User: A lone methionine sits among glutamates and leucines at this site on a CRM domain-containing protein from Pseudomonadota. What suits a nanobody binding there?

Target: MLNLSVSQRLELKGRAHALKPVVIIGNAGLTPAVLDEIERSLKSHDLLKIRVMNDDRELRESMLQEICEVLKAGPVQHIGKMLVVYRPLQTPIAKTPKRPKGKQLTKKQLASRN

Starting nanobody: EVQLLESGGGEVQPGGSLRLSCAASGFTIRNKYMSWYRQAPGKQREWVSTILIKDRTEYAESVKGRFTISRDNAKNTLYLQMSSLRAEDTAVYYCAKLYLGNLSYGEDGVAYWGQGTLVTVKP

The predicted pose of the binder on its target:
Amino acid sequence: MLNLSVSQRLELKGRAHALKPVVIIGNAGLTPAVLDEIERSLKSHDLLKIRVMNDDRELRESMLQEICEVLKAGPVQHIGKMLVVYRPLQTPIAKTPKRPKGKQLTKKQLASRN
Amino acid sequence: EVQLLESGGGEVQPGGSLRLSCAASGFTIRNKYMSWYRQAPGKQREWVSTILIKDRTEYAESVKGRFTISRDNAKNTLYLQMSSLRAEDTAVYYCAKLYLGNLSYGEDGVAYWGQGTLVTVKP
């Protein structure tokens, strides 16, 4: 899971206040479908709020930990039935991750861009 | 890769005892929902016992007081201690990992199954 500093968590908690939950975890629990839904949301948003319908606080905390372990996210907050997780957006458009790893721009290629 | 491997099955006399083991790999069993199920010949697979977070335990009425579920987190191993065994306990016993937070112990809530170990209680 992603480790967050105290100052990062404080800033993220401030941002999380206005969020609405975008994923609900119901009686079926933390299923693959739920994890896939959270993953899809994390690809578009670095900070998510998740509602858990279960009343057991220890269970909700375990879900927070498992979500963050599986999805490489950081736990931000657990208040009431809400979990907040953070994962920095991977540079989706400024970096070309599909570029073959063995290819770099040569000095000539960089110069021709002037 | 998640794997669950049961062992400890065998033949016993009525009133006897056995301890089943389930070695888990590919995940840590700490604070997971882990269960035992069993299937007698010609019957549907039925829930036996679940260990929850904080090692809270639940049992099917038919085994309550006779069976004890436990785990050793250091060995990543789930156990079922069976005592006062009866002929109706004859079955293949399966270790299972449930989805965390699943409130039903039906088979559709099982994420991974073991291969099973046979327990035979002779008449």

Reply: The structures are computed, so every effect on binding is a prediction, not a measurement. Each variant is compared with the reference, the best design so far. Numbering runs sequentially along each chain, not by an antibody scheme.

User: What does the binder substitution A111L do? This CDR3 alanine has no stable target contact.

Reply: The variant ranks far higher and becomes the reference. L111 only grazes target P32 and E66, but binder T28 and N31 gain hydrogen bonds to target E69 and S62, respectively, while binder L103 leaves target N27. The benefit may come from the nanobody settling differently.

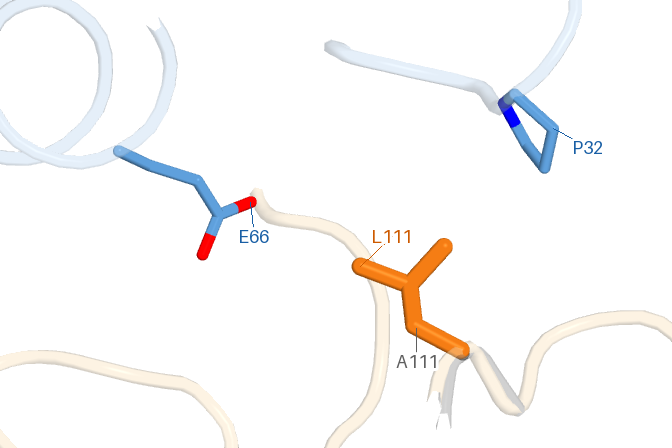
A111L near target P32 and E66, with the old binder overlaid on the new pose: old side chain gray, new orange, target blue. Throughout, dashed lines are the polar contacts of just the one model drawn; the text counts only contacts that most of the models share.

User: What about T28E with Y99T? T28 in CDR1 hydrogen-bonds to target E69, and Y99 in CDR3 rests against target L30, T31 and P32.

Reply: The pair is predicted to be severely damaging. T99 keeps those neighbors and bonds to the L30 backbone, but E28 trades its hydrogen bonds for a negative charge beside E69. Repulsion is plausible, though neither substitution is isolated.

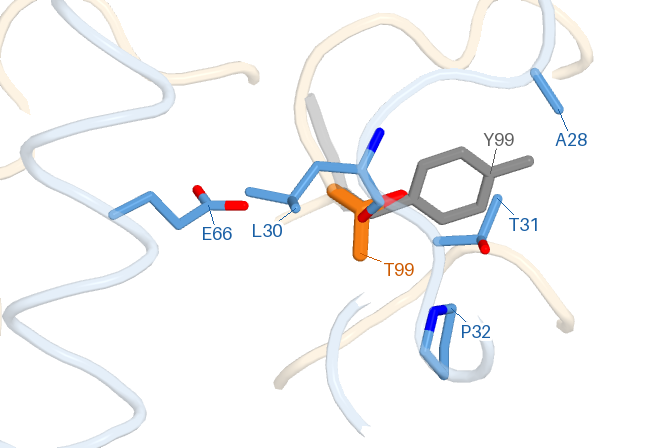
Y99T beside target L30, T31 and P32.

User: And N102T, at a CDR3 position without steady target contact?

Reply: It scores above the reference and is carried forward. T102 merely brushes target A28, which hardly explains the gain.

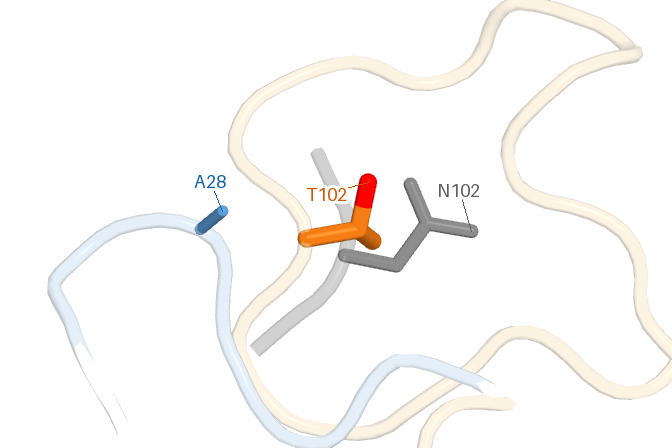
N102T beside target A28.

User: How do T28Y and K32H fare in CDR1? T28 bonds to target E69, while K32 salt-bridges E69 and lies against target E66.

Reply: Together they rank far lower. Y28 only skims E69, and H32 hydrogen-bonds to E66 but loses the salt bridge. Histidine is mostly uncharged, so E69 probably lacks a good partner at either position.

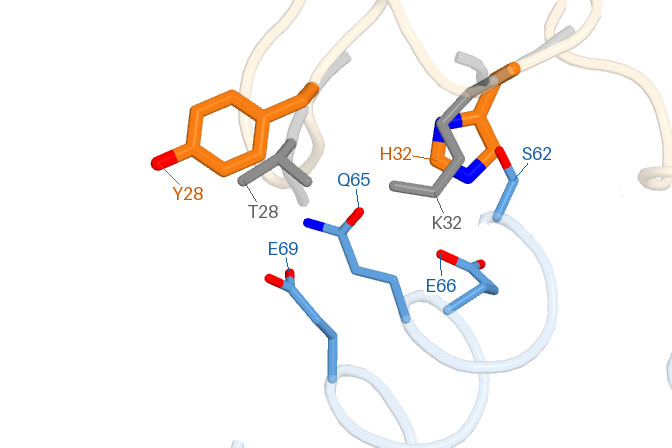
K32H and T28Y near target E66 and E69.

User: What happens with Y99A? The tyrosine currently touches target L30 and T31.

Reply: It is predicted to be deleterious. A99 reaches only T31, although binder L103 gains packing against target N27. A methyl group probably covers too little of this loop.

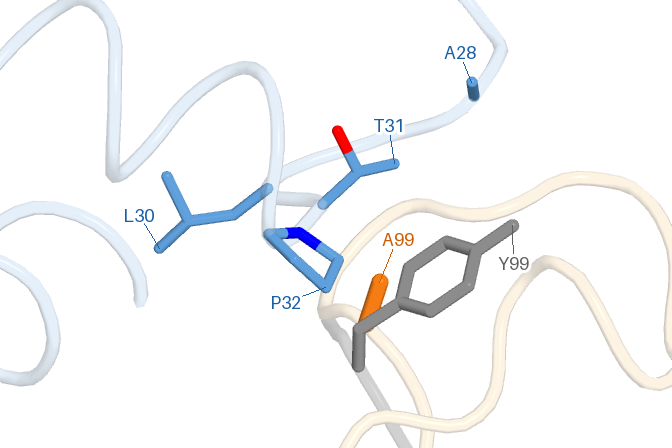
Y99A beside target L30, T31 and P32.

User: And F27S with K97V? F27 in CDR1 grazes target E69, and K97 in CDR3 salt-bridges target E66.

Reply: This variant scores far below the reference. Neither new residue holds a target contact, and binder T28, N31 and K32 lose interactions, while L103 gains one with target N27. The missing charge pair may matter, as may the phenylalanine's support of CDR1.

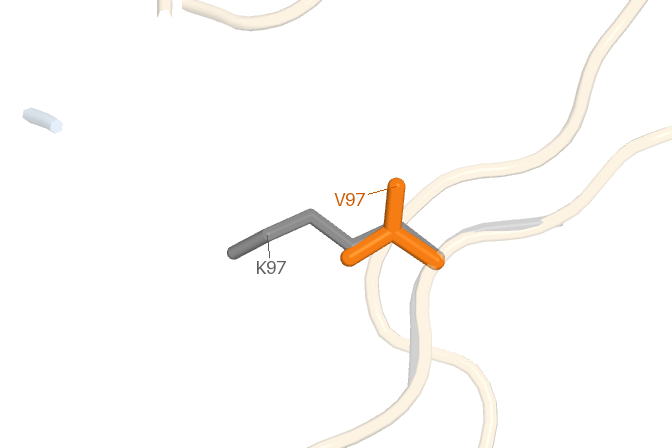
K97V with the old binder overlaid on the new pose and no target residue close enough to draw.

User: What about K32Y alone, replacing the lysine that meets target E66 and E69?

Reply: It ranks far lower, and the complex cannot be modelled with confidence. As with histidine, the result suggests that this acidic patch favors a positive charge.

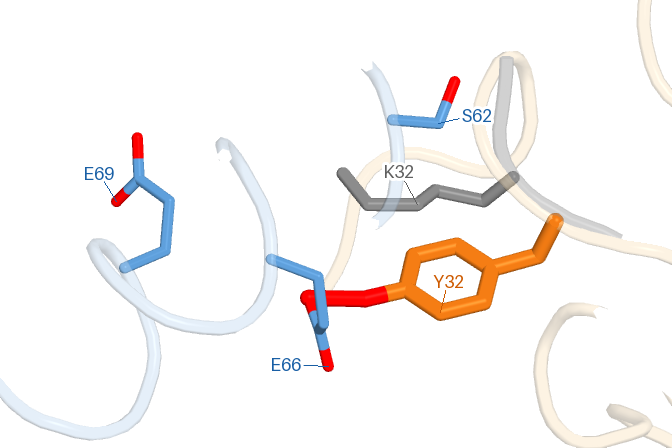
K32Y with target S62, E66 and E69.

User: How about K54R with L103K? K54 in CDR2 salt-bridges target E58, and L103 in CDR3 lightly touches target N27.

Reply: The pair is predicted to be advantageous and joins the reference. R54 bridges both target D56 and E58, and K103 hydrogen-bonds to the N27 backbone. Arginine's broad charged group plausibly suits neighboring acids, but either substitution could supply the gain.

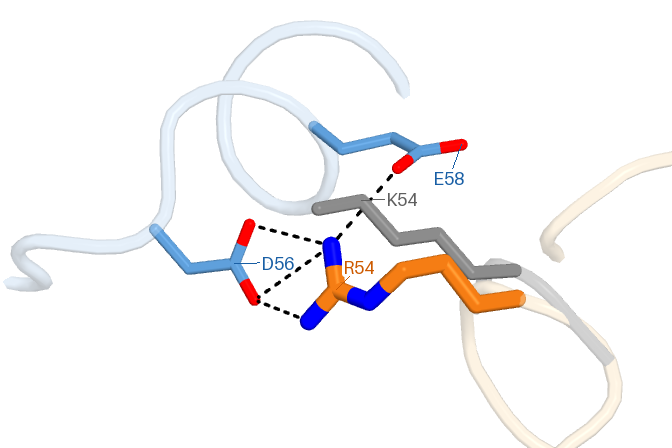
K54R beside target D56 and E58.

User: What does Y33W do? This CDR1 tyrosine leans on target L59.

Reply: It scores below the reference. W33 still meets L59, but binder N31 and K103 lose hydrogen bonds, and R54 loses packing against target E58. The larger ring may nudge the interface out of place.

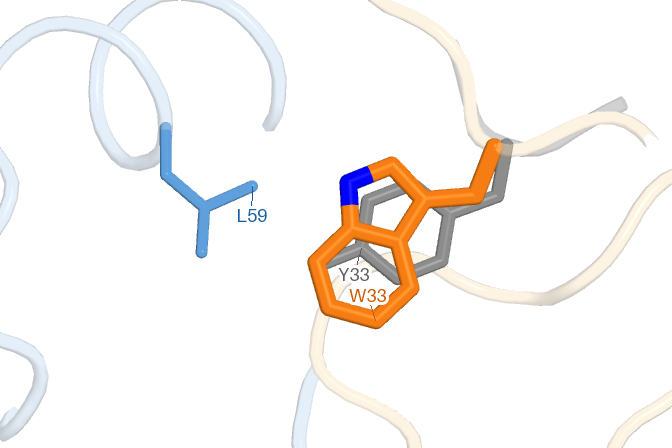
Y33W beside target L59.

User: And Y99A in the present reference, where the ring covers target L30, T31 and P32?

Reply: It again ranks lower. A99 retains only T31, and binder T28, N31 and K103 lose hydrogen bonds, suggesting that the ring also steadies the wider interface.

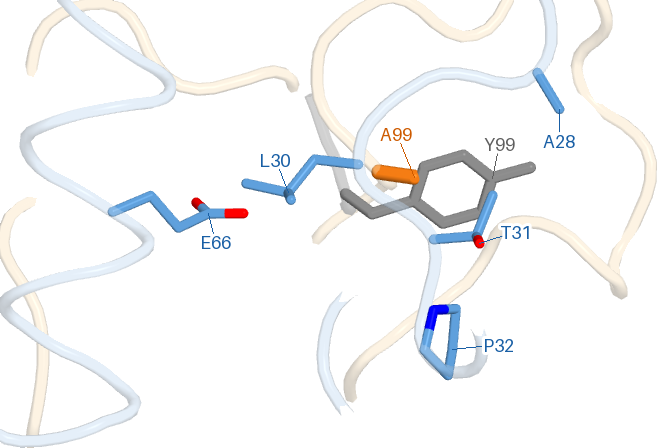
Y99A with target L30, T31, P32 and E66.

User: What about L100R in CDR3? The leucine nestles against target L59, S62, M63 and E66, and its backbone bonds to that of target L30.

Reply: It is predicted to be strongly deleterious, and no reliable binding arrangement emerges. Despite the nearby acids, the greasy patch around the methionine probably cannot accommodate a long, charged side chain.

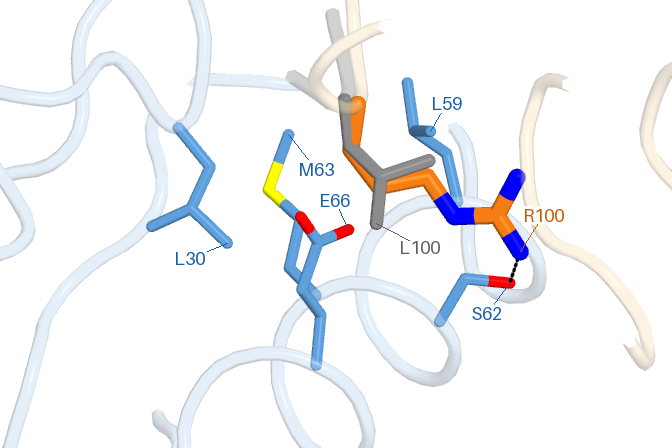
L100R among target L30, L59, S62, M63 and E66.

User: How does I53L fare with Y99A? I53 in CDR2 touches target E58 and L59, and Y99 covers target L30 through P32.

Reply: The variant scores below the reference. L53 keeps its neighbors, A99 holds only T31, and binder T28 and N31 lose hydrogen bonds. Y99A alone could account for the drop.

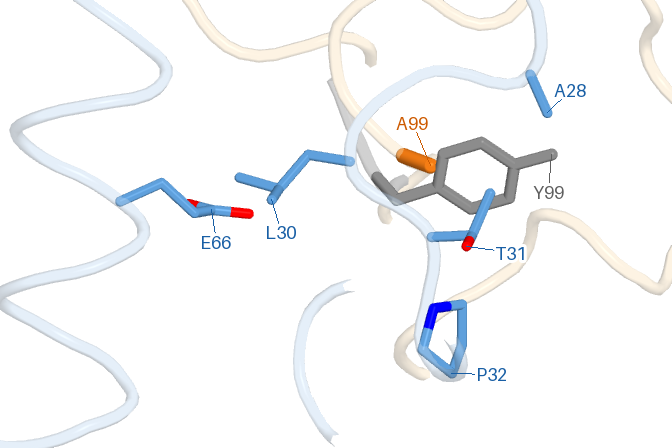
Y99A near target L30, T31 and P32.

User: And L111D? The leucine grazes target P32, L35 and E66.

Reply: It is predicted to be highly damaging. D111 puts a negative charge near E66, making repulsion the likely cause. Binder N31 also loses its bond to target S62, and binder K103 rearranges against target N27.

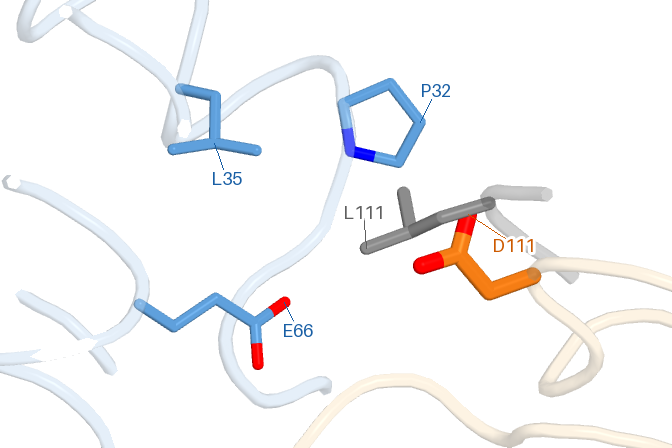
L111D near target P32, L35 and E66.

User: What about Y105F, at a CDR3 position with no lasting target contact?

Reply: It is predicted to be neutral, so the reference stays. F105 makes no steady contact either, so the hydroxyl seems dispensable, although binder K103 loses its bond to target N27.

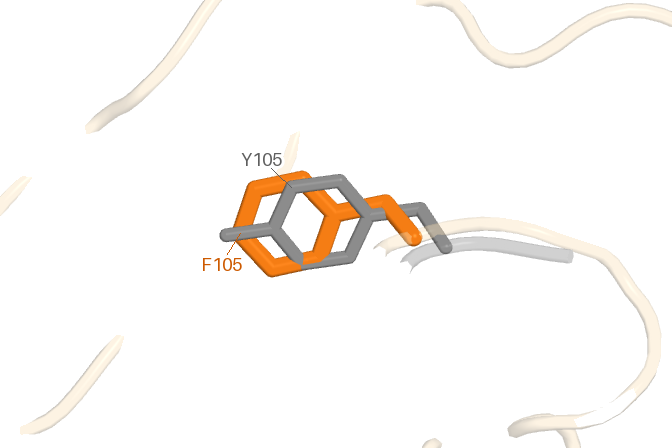
Y105F, with no target residue close enough to draw.

User: What does Y99W do where tyrosine lies over target L30, T31 and P32?

Reply: It ranks about level and is not adopted. W99 preserves that packing and bonds to the target A28 backbone, while binder K103 loses its bond to target N27. Either large ring apparently covers the loop adequately.

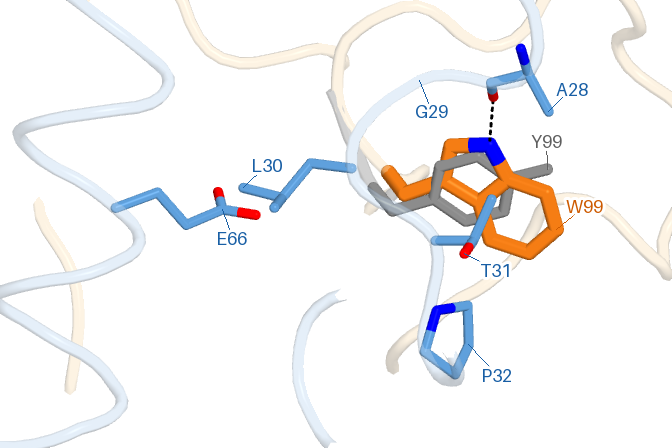
Y99W along target A28 through P32.

User: And I53L with Y105F? I53 touches target E58 and L59, while Y105 has no steady partner.

Reply: The pair is predicted to be tolerated, leaving the reference unchanged. L53 keeps only L59. Binder T28 gains a hydrogen bond to target Q65, while binder N31 and K103 lose bonds. Both substitutions are conservative, which may explain the similar ranking.

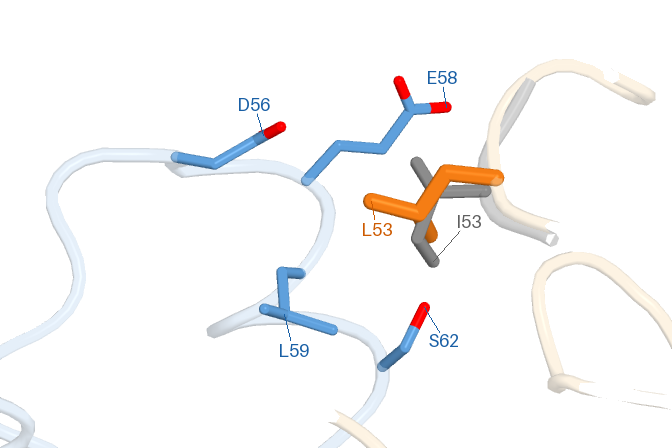
I53L near target E58 and L59.

User: Which design ranks highest overall?

Reply: The one carrying A111L, N102T, K54R and L103K, which scores far above the start and has a confidently modelled interface.

Final nanobody: EVQLLESGGGEVQPGGSLRLSCAASGFTIRNKYMSWYRQAPGKQREWVSTILIRDRTEYAESVKGRFTISRDNAKNTLYLQMSSLRAEDTAVYYCAKLYLGTKSYGEDGVLYWGQGTLVTVKP

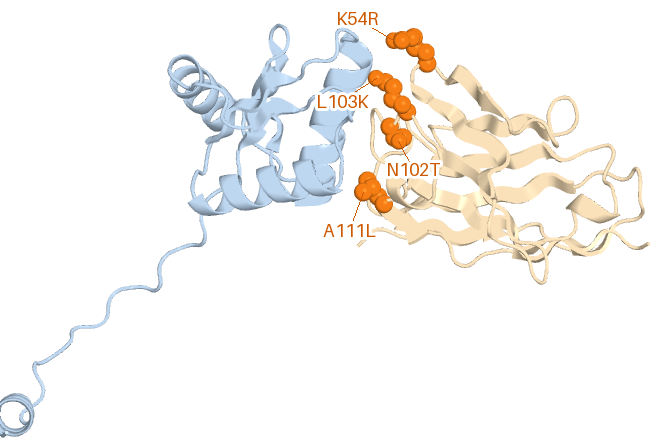
The final complex, with the target pale blue, the binder pale orange and side chains differing from the start as orange spheres.

User: What does this target want from a binder?

Reply: The predictions favor a hydrophobic center bordered by partners for the target's acids. At the center, binder L100 sits against target L59 and M63, and tyrosine or tryptophan at binder position 99 covers the target loop from L30. Beside target L59, binder position 33 favors tyrosine over tryptophan, while 53 accepts isoleucine or leucine.

Around the edge, binder T28 and K32 pair with target E69, binder K97 with target E66, and binder R54 with target D56 and E58, though most evidence for these comes from paired substitutions. Binder L111 and T102 are favored despite little direct contact, whereas the separate contribution of K103 is unresolved.

The predictions argue against acidic side chains near target E66 and probably E69, replacing the binder lysines that face them, shrinking position 99 to alanine, and putting arginine in place of L100.